Client: The target is a bacterial nucleotidyltransferase: MKLDLTSLEKALKSYENALGFAKERLNNPVSSVESNVVKAGVIQNFEFTYELCWKFMKRWLEFNLMPGLLDGVSRKELFRHALEHKLILDFNTWVKYHELRNTTSHTYNYEIAEEIYEMADEFFLDAKHLYQMIEAKNE

The starting nanobody is: DVQLQESGGGLVQAGGSLRLSCAASGSTVPLYGMGWWRQAPGKEREFVARISSRGRTLLADSVKGRFTISIDSAENTLALQMNRLKPEDTAVYYCFAIGSKLYWGQGTQVTVSS

Backbone model:
């Protein structure tokens, strides 16, 4: 059975739109309120897209290897499997995305929000790569 | 649309070096990163290296310590410095860029003789 990637595809498009808007809008000086609102949009798209990425990694791995294989494993163990099966390019990068996502779940923090914004382009590249690898292997 | 042109490929002895370049031209659509993939005869295309628009790099494990990816701001070109080349580095090297879609160059041949 082929995985339905529609939700991930939509998330990537929303994320791309948020990134494009932020790059255009923040290319010139703007108020701190406008900057914060624009960056919050990017951060929310990061959070949503990140959640879909690891869920699709898990679904693909369980579908293609063994149902229940990844029950109860840590996110790091999931990423190790994803790397082994060439769904992702780098383990440590995805561990960093997980750490950033976890921190936002606990408290709002300007420093963490800024760090996510600084990584936003790199995350888009990695999430898009994941989508393309799953799509190519979705025979 | 973005057009990508690779250059710098060729024949080199094992242990040698090559520098690949990729010039991007065309529309001014946003790009989020650029990089290199390679394909040896009869093998699947393999990731080599990428650099994000913010300058952060990622290299495949097989080339870490030997290859360096950079943007040449003076010439507005992507570069791949390949040192200590091995016969297994022999492949067609494709430049890619990531924007609203993936853009690919036509490829440049790198051949490493033993």
């Amino acid at each position: 059975m082929k995985l339905d990637l529609t939700s991930l595809e939509k998330a990537l498009k929303s994320y791309e739109n948020a990134l494009g808007f932020a790059k255009e809008r923040l290319n010139n000086p703007v108020s701190s309120v406008e900057s914060n609102v624009v960056k919050a949009g990017v951060i929310q798209n990061f959070e949503f897209t990140y959640e879909l990425c690891w869920k699709f990694m898990k679904r693909w791995l369980e579908f293609n290897l063994m149902p229940g294989l990844l029950d109860g494993v840590s996110r790091k163990e999931l990423f190790r499997h994803a790397l082994e099966h060439k769904l992702i390019l780098d383990f440590n990068t995805w561990v960093k995305y997980h750490e950033l996502r976890n921190t936002t779940s606990h408290t709002y923090n300007y420093e963490i929000a800024e760090e996510i914004y600084e990584m936003a382009d790199e995350f888009f590249l990695d999430a898009k790569h994941l989508y393309q690898m799953i799509e190519a292997k979705n025979e | 649309d973005v057009q990508l042109q690779e250059s710098g490929g060729g024949l080199v002895q094992a242990g040698g070096s090559l520098r690949l370049s990729c010039a991007a031209s065309g529309s001014t659509v946003p790009l989020y990163g650029m990089g290199w993939w390679r394909q040896a005869p009869g093998k699947e295309r393999e990731f080599v290296a990428r650099i994000s628009s913010r300058g952060r790099t990622l290299l495949a494990d097989s080339v870490k310590g030997r290859f360096t990816i950079s943007i040449d701001s003076a010439e507005n070109t992507l570069a791949l410095q390949m040192n200590r080349l091995k016969p297994e580095d022999t492949a067609v090297y494709y430049c890619f860029a990531i924007g609203s879609k993936l853009y690919w160059g036509q490829g440049t041949q790198v051949t490493v003789s033993s």

Consultant: All structures and binding effects here come from computation rather than measurement.

Client: Numbering each chain sequentially, what does mutating the binder's serine 100 to alanine do?

Consultant: Ser100, in CDR3, only grazes the target's Glu16 and Lys128. Predicted binding is essentially unchanged, so the starting design remains the baseline. Alanine grazes the same pair, suggesting that the hydroxyl contributes little.

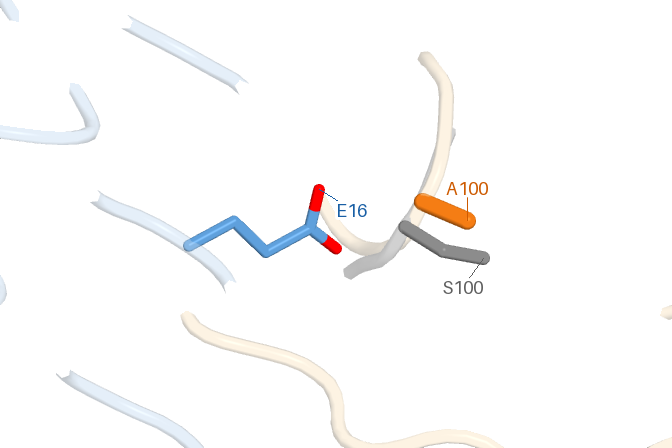
Serine 100 to alanine near Glu16, with the old side chain gray, the new one orange and the target blue. Dashes in these pictures mark polar contacts in a single prediction; a bond that most other predictions lack is treated as absent in the text.

Client: What about serine 52 to arginine?

Consultant: Ser52, in CDR2, lightly touches the target's Glu122 and Leu125. The mutation is predicted to impair binding and is dropped. No reliable pose emerges, but arginine may be too bulky here despite the acid nearby.

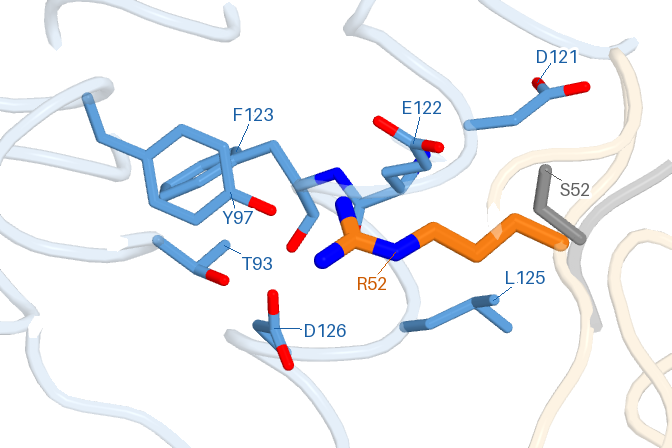
Serine 52 to arginine, overlaid on the baseline pose near target Glu122, Leu125 and Asp126.

Client: And tyrosine 32 to lysine with glycine 99 to alanine?

Consultant: Tyr32, in CDR1, rests against the target's Glu16, Leu19, Lys23 and Phe124, while Gly99, in CDR3, brushes Glu16. The pair is computed to be unfavorable and is set aside. The binder's placement is uncertain; lost aromatic packing could be responsible, but so could the added methyl group.

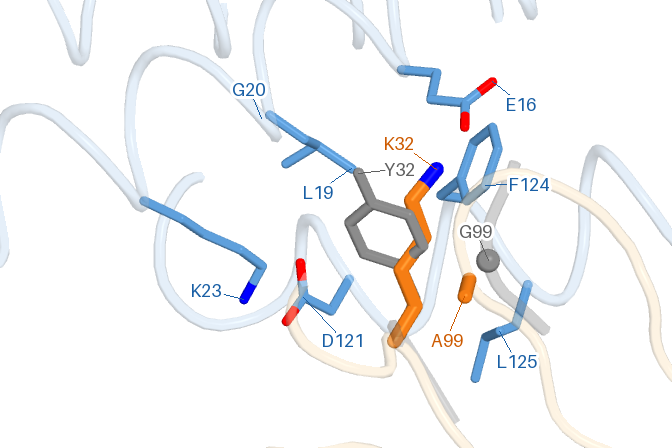
Tyrosine 32 to lysine and glycine 99 to alanine, overlaid on the baseline pose near target Glu16 and Phe124.

Client: How about serine 52 to glutamate plus arginine 54 to phenylalanine?

Consultant: Ser52 sits by the target's Glu122. Arg54, also in CDR2, forms salt bridges with target Glu118 and Asp121 and a hydrogen bond to the Glu118 backbone. Together the mutations are predicted to diminish binding, so the baseline stands. There is no dependable pose, though making this loop more negative plausibly suits the acidic surface poorly.

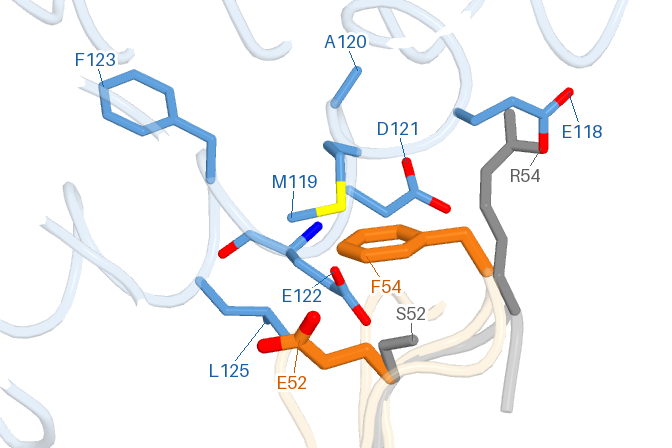
Serine 52 to glutamate and arginine 54 to phenylalanine, overlaid on the baseline pose near target Glu118, Asp121 and Glu122.

Client: What happens with arginine 50 to lysine?

Consultant: Arg50, in CDR2, lies against the target's Leu125 and pairs with its Asp126. Lysine is computed to be unfavorable and is not kept. Its contacts are uncertain, but since the charge is preserved, arginine's reach or broad hydrogen-bonding tip probably matters.

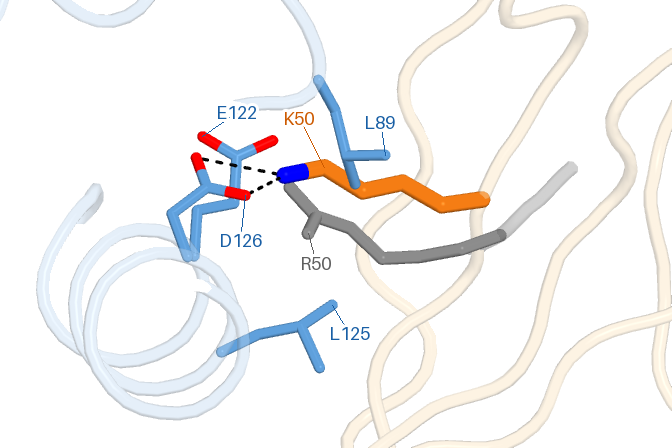
Arginine 50 to lysine beside target Glu122, Leu125 and Asp126.

Client: And arginine 54 to lysine?

Consultant: Arg54 bridges the target's Glu118 and Asp121. This trial is computed to be about neutral, and arginine stays. Lysine loses both salt bridges but leans on Glu118 and hydrogen-bonds to the backbone of target Tyr117, which may compensate.

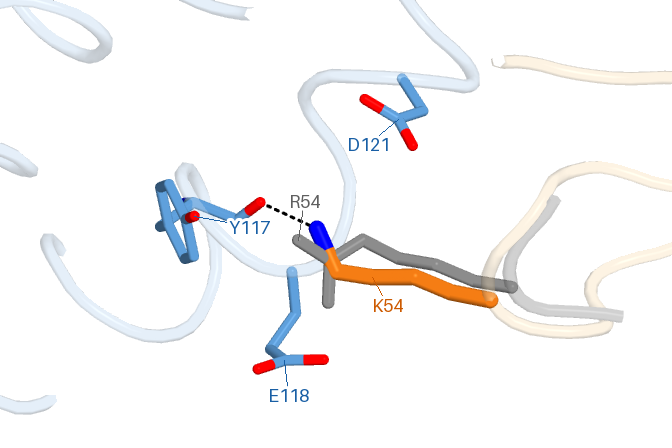
Arginine 54 to lysine beside target Tyr117, Glu118 and Asp121.

Client: What about arginine 54 to asparagine with leucine 58 to asparagine?

Consultant: Arg54 holds those same acids, and Leu58, in CDR2, covers the target's Leu89 and Asp90. The combination is predicted to impair binding and is discarded. With no trustworthy pose, the cause could be lost charge, lost hydrophobic contact or both.

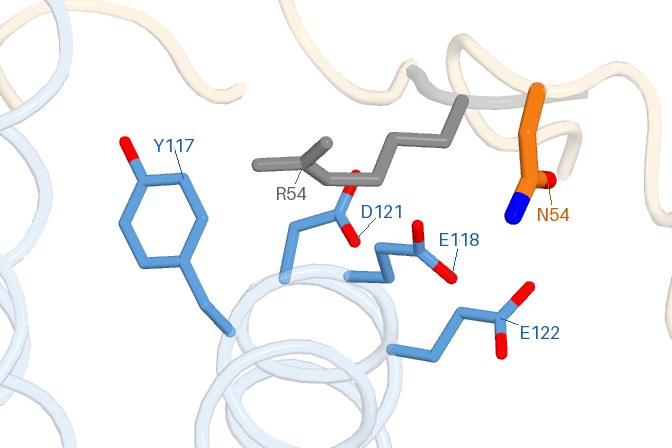
Arginine 54 to asparagine near target Glu118 and Asp121.

Client: What does valine 29 to serine do?

Consultant: Val29, in CDR1, makes no lasting contact with the target. The mutation is predicted to improve binding and enters the baseline. Serine makes no lasting contact either, while Tyr32 loses its contact with target Lys23 and Arg54 its salt bridge to Glu118. The contacts do not explain the gain.

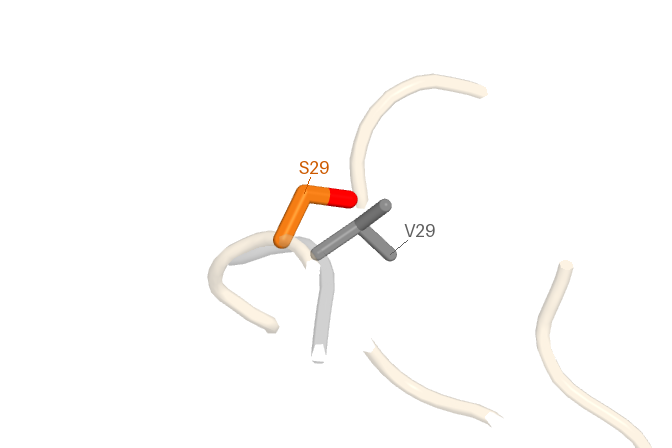
Valine 29 to serine, with the old binder overlaid on the new pose and no target residue close enough to draw.

Client: How about tyrosine 32 to aspartate with isoleucine 98 to serine?

Consultant: Tyr32 now hydrogen-bonds to the target's Glu16 and contacts Phe124 and Lys128. Ile98, in CDR3, sits against target Leu125 and His129. This pair is computed to be strongly unfavorable and is dropped. No clear pose results; both mutations remove nonpolar surface, and aspartate may also repel Glu16.

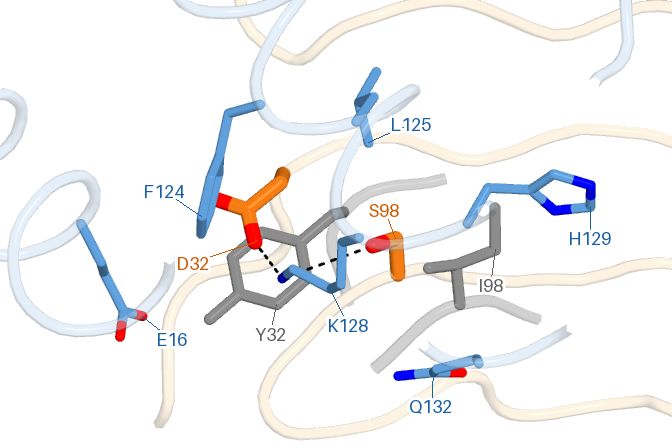
Tyrosine 32 to aspartate and isoleucine 98 to serine near target Glu16, Phe124, Leu125 and His129.

Client: And tyrosine 32 to serine alone?

Consultant: Tyr32 again starts against the target's Glu16, Phe124 and Lys128. Serine is predicted to diminish binding sharply, so tyrosine stays. The new contacts are uncertain, but a short side chain presumably can neither replace the ring nor carry its hydroxyl as far.

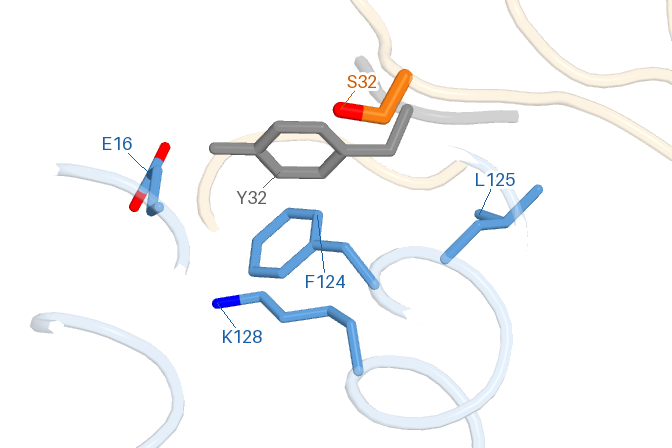
Tyrosine 32 to serine, overlaid on the baseline pose near target Glu16, Phe124 and Lys128.

Client: What about arginine 50 to tyrosine?

Consultant: Arg50 still engages the target's Leu125 and Asp126. The change is predicted to impair binding severely and is rejected. It yields no reliable pose, and a neutral ring probably cannot make up for the salt bridge.

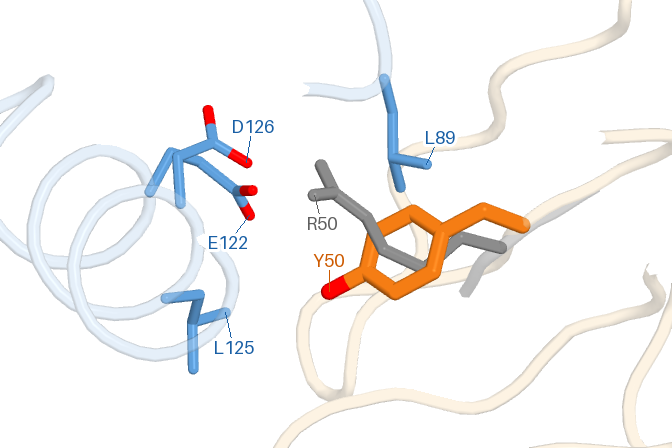
Arginine 50 to tyrosine beside target Leu89, Leu125 and Asp126.

Client: And arginine 50 to valine?

Consultant: The same contacts with target Leu125 and Asp126 are involved. Valine is computed to be highly unfavorable, leaving the baseline unchanged. Its placement is also unclear, but the three replacements together suggest that this site needs both arginine's charge and its shape.

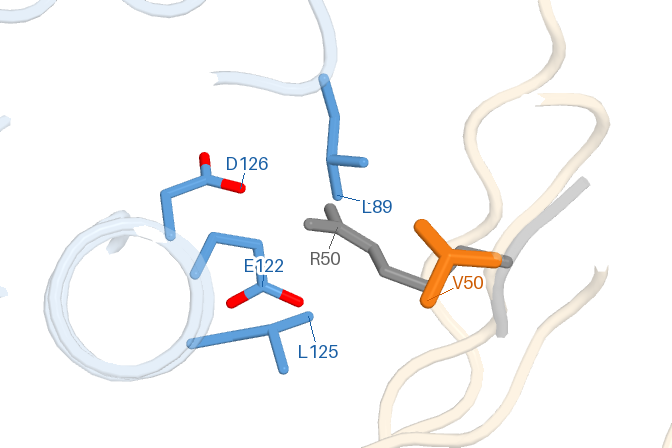
Arginine 50 to valine beside target Leu125 and Asp126.

Client: What happens with glycine 33 to alanine?

Consultant: Gly33, in CDR1, scarcely reaches the target's Leu125. Alanine is predicted to boost binding greatly and joins the baseline. Its methyl group nestles against Leu125, while target His129 gains a hydrogen bond with the binder's Arg50 and contact with its Phe96. Alanine probably fills a small gap and may also steady the loop.

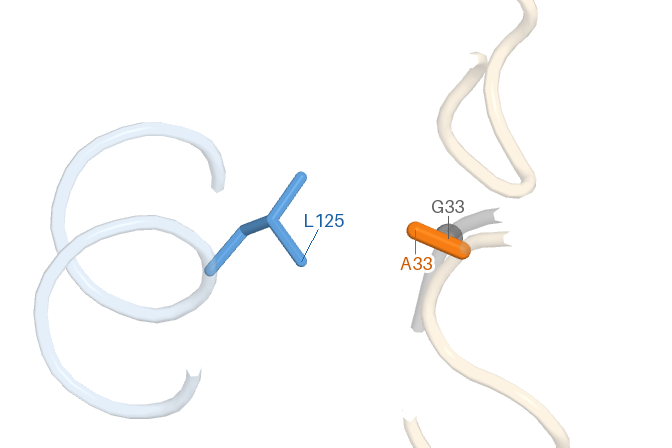
Glycine 33 to alanine beside target Leu125.

Client: How about isoleucine 98 to leucine?

Consultant: In this baseline, Ile98 rests on the target's His129. Leucine is predicted to diminish binding and is not retained. It touches target Lys128, His129 and Gln132, and a backbone hydrogen bond to Gln132 moves from the binder's Gly99 to Ser100. The different branching may nudge CDR3 into a poorer fit despite the wider contact.

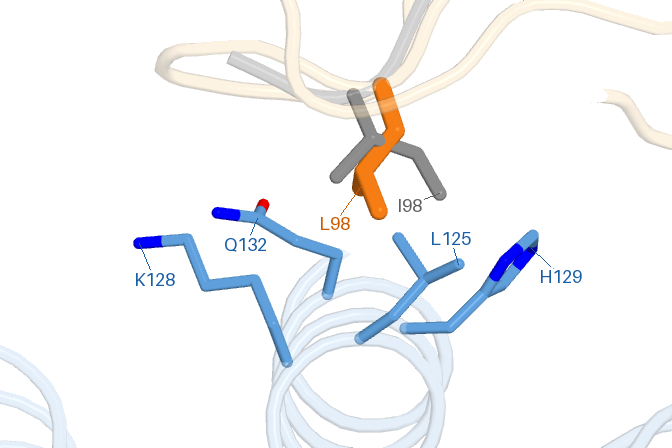
Isoleucine 98 to leucine near target Lys128, His129 and Gln132.

Client: What about arginine 56 to phenylalanine with leucine 102 to aspartate?

Consultant: Arg56, in CDR2, forms a salt bridge with the target's Glu122, and Leu102, in CDR3, skims its Gln132 and Met133. The pair is computed to be favorable and is carried forward. Phe56 lies against target Met119 and Glu122, while Asp102 makes a salt bridge to Lys128 and a hydrogen bond to Gln132.

The pose also shifts. Glu122 gains a salt bridge with the binder's Arg50 and a hydrogen bond with Ser52, perhaps offsetting the loss of Arg56, although Arg50 gives up its bond to His129. Neither mutation can be credited alone.

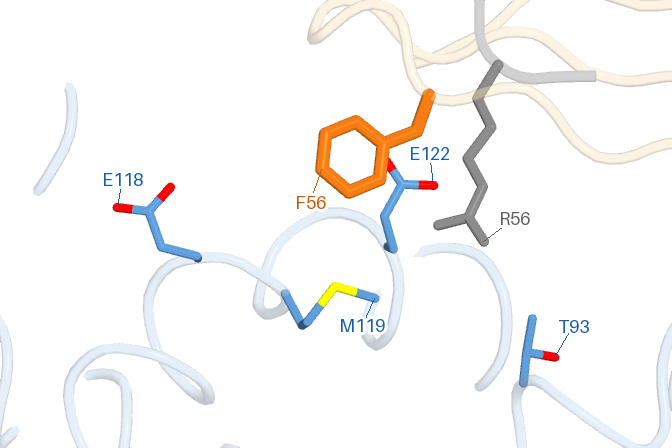
Arginine 56 to phenylalanine near target Met119 and Glu122.

Client: Which design comes out best overall?

Consultant: The one carrying Ser29, Ala33, Phe56 and Asp102, which together are predicted to improve binding greatly over the start, with a confidently modelled interface: DVQLQESGGGLVQAGGSLRLSCAASGSTSPLYAMGWWRQAPGKEREFVARISSRGFTLLADSVKGRFTISIDSAENTLALQMNRLKPEDTAVYYCFAIGSKDYWGQGTQVTVSS

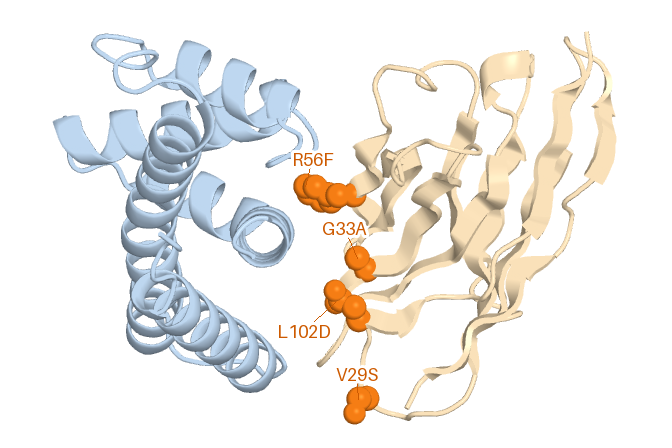
The whole final complex, with the target pale blue, the binder pale orange and the mutated side chains as orange spheres.

Client: So what does this target want from a binder?

Consultant: The predictions favor snug packing around the target's Leu125, flanked by matched charges. In the binder, that means an aromatic tyrosine at 32, alanine rather than glycine at 33, isoleucine rather than leucine at 98, and arginine at 50 to reach target Glu122 and Asp126. Position 52 does best with a small serine, and 54 accepts arginine or lysine.

Aromatic Phe56 and acidic Asp102 are favored as a pair, and Ser29 is favored for reasons that remain unclear. The binder's Trp37, Phe47 and Leu58 cover target Leu89, though no trial isolates their contributions.

The predictions argue against replacing Arg50, even with lysine, removing the ring at 32, or crowding position 52. Less directly, they also caution against stripping positive charge from position 54, which faces the target's acids.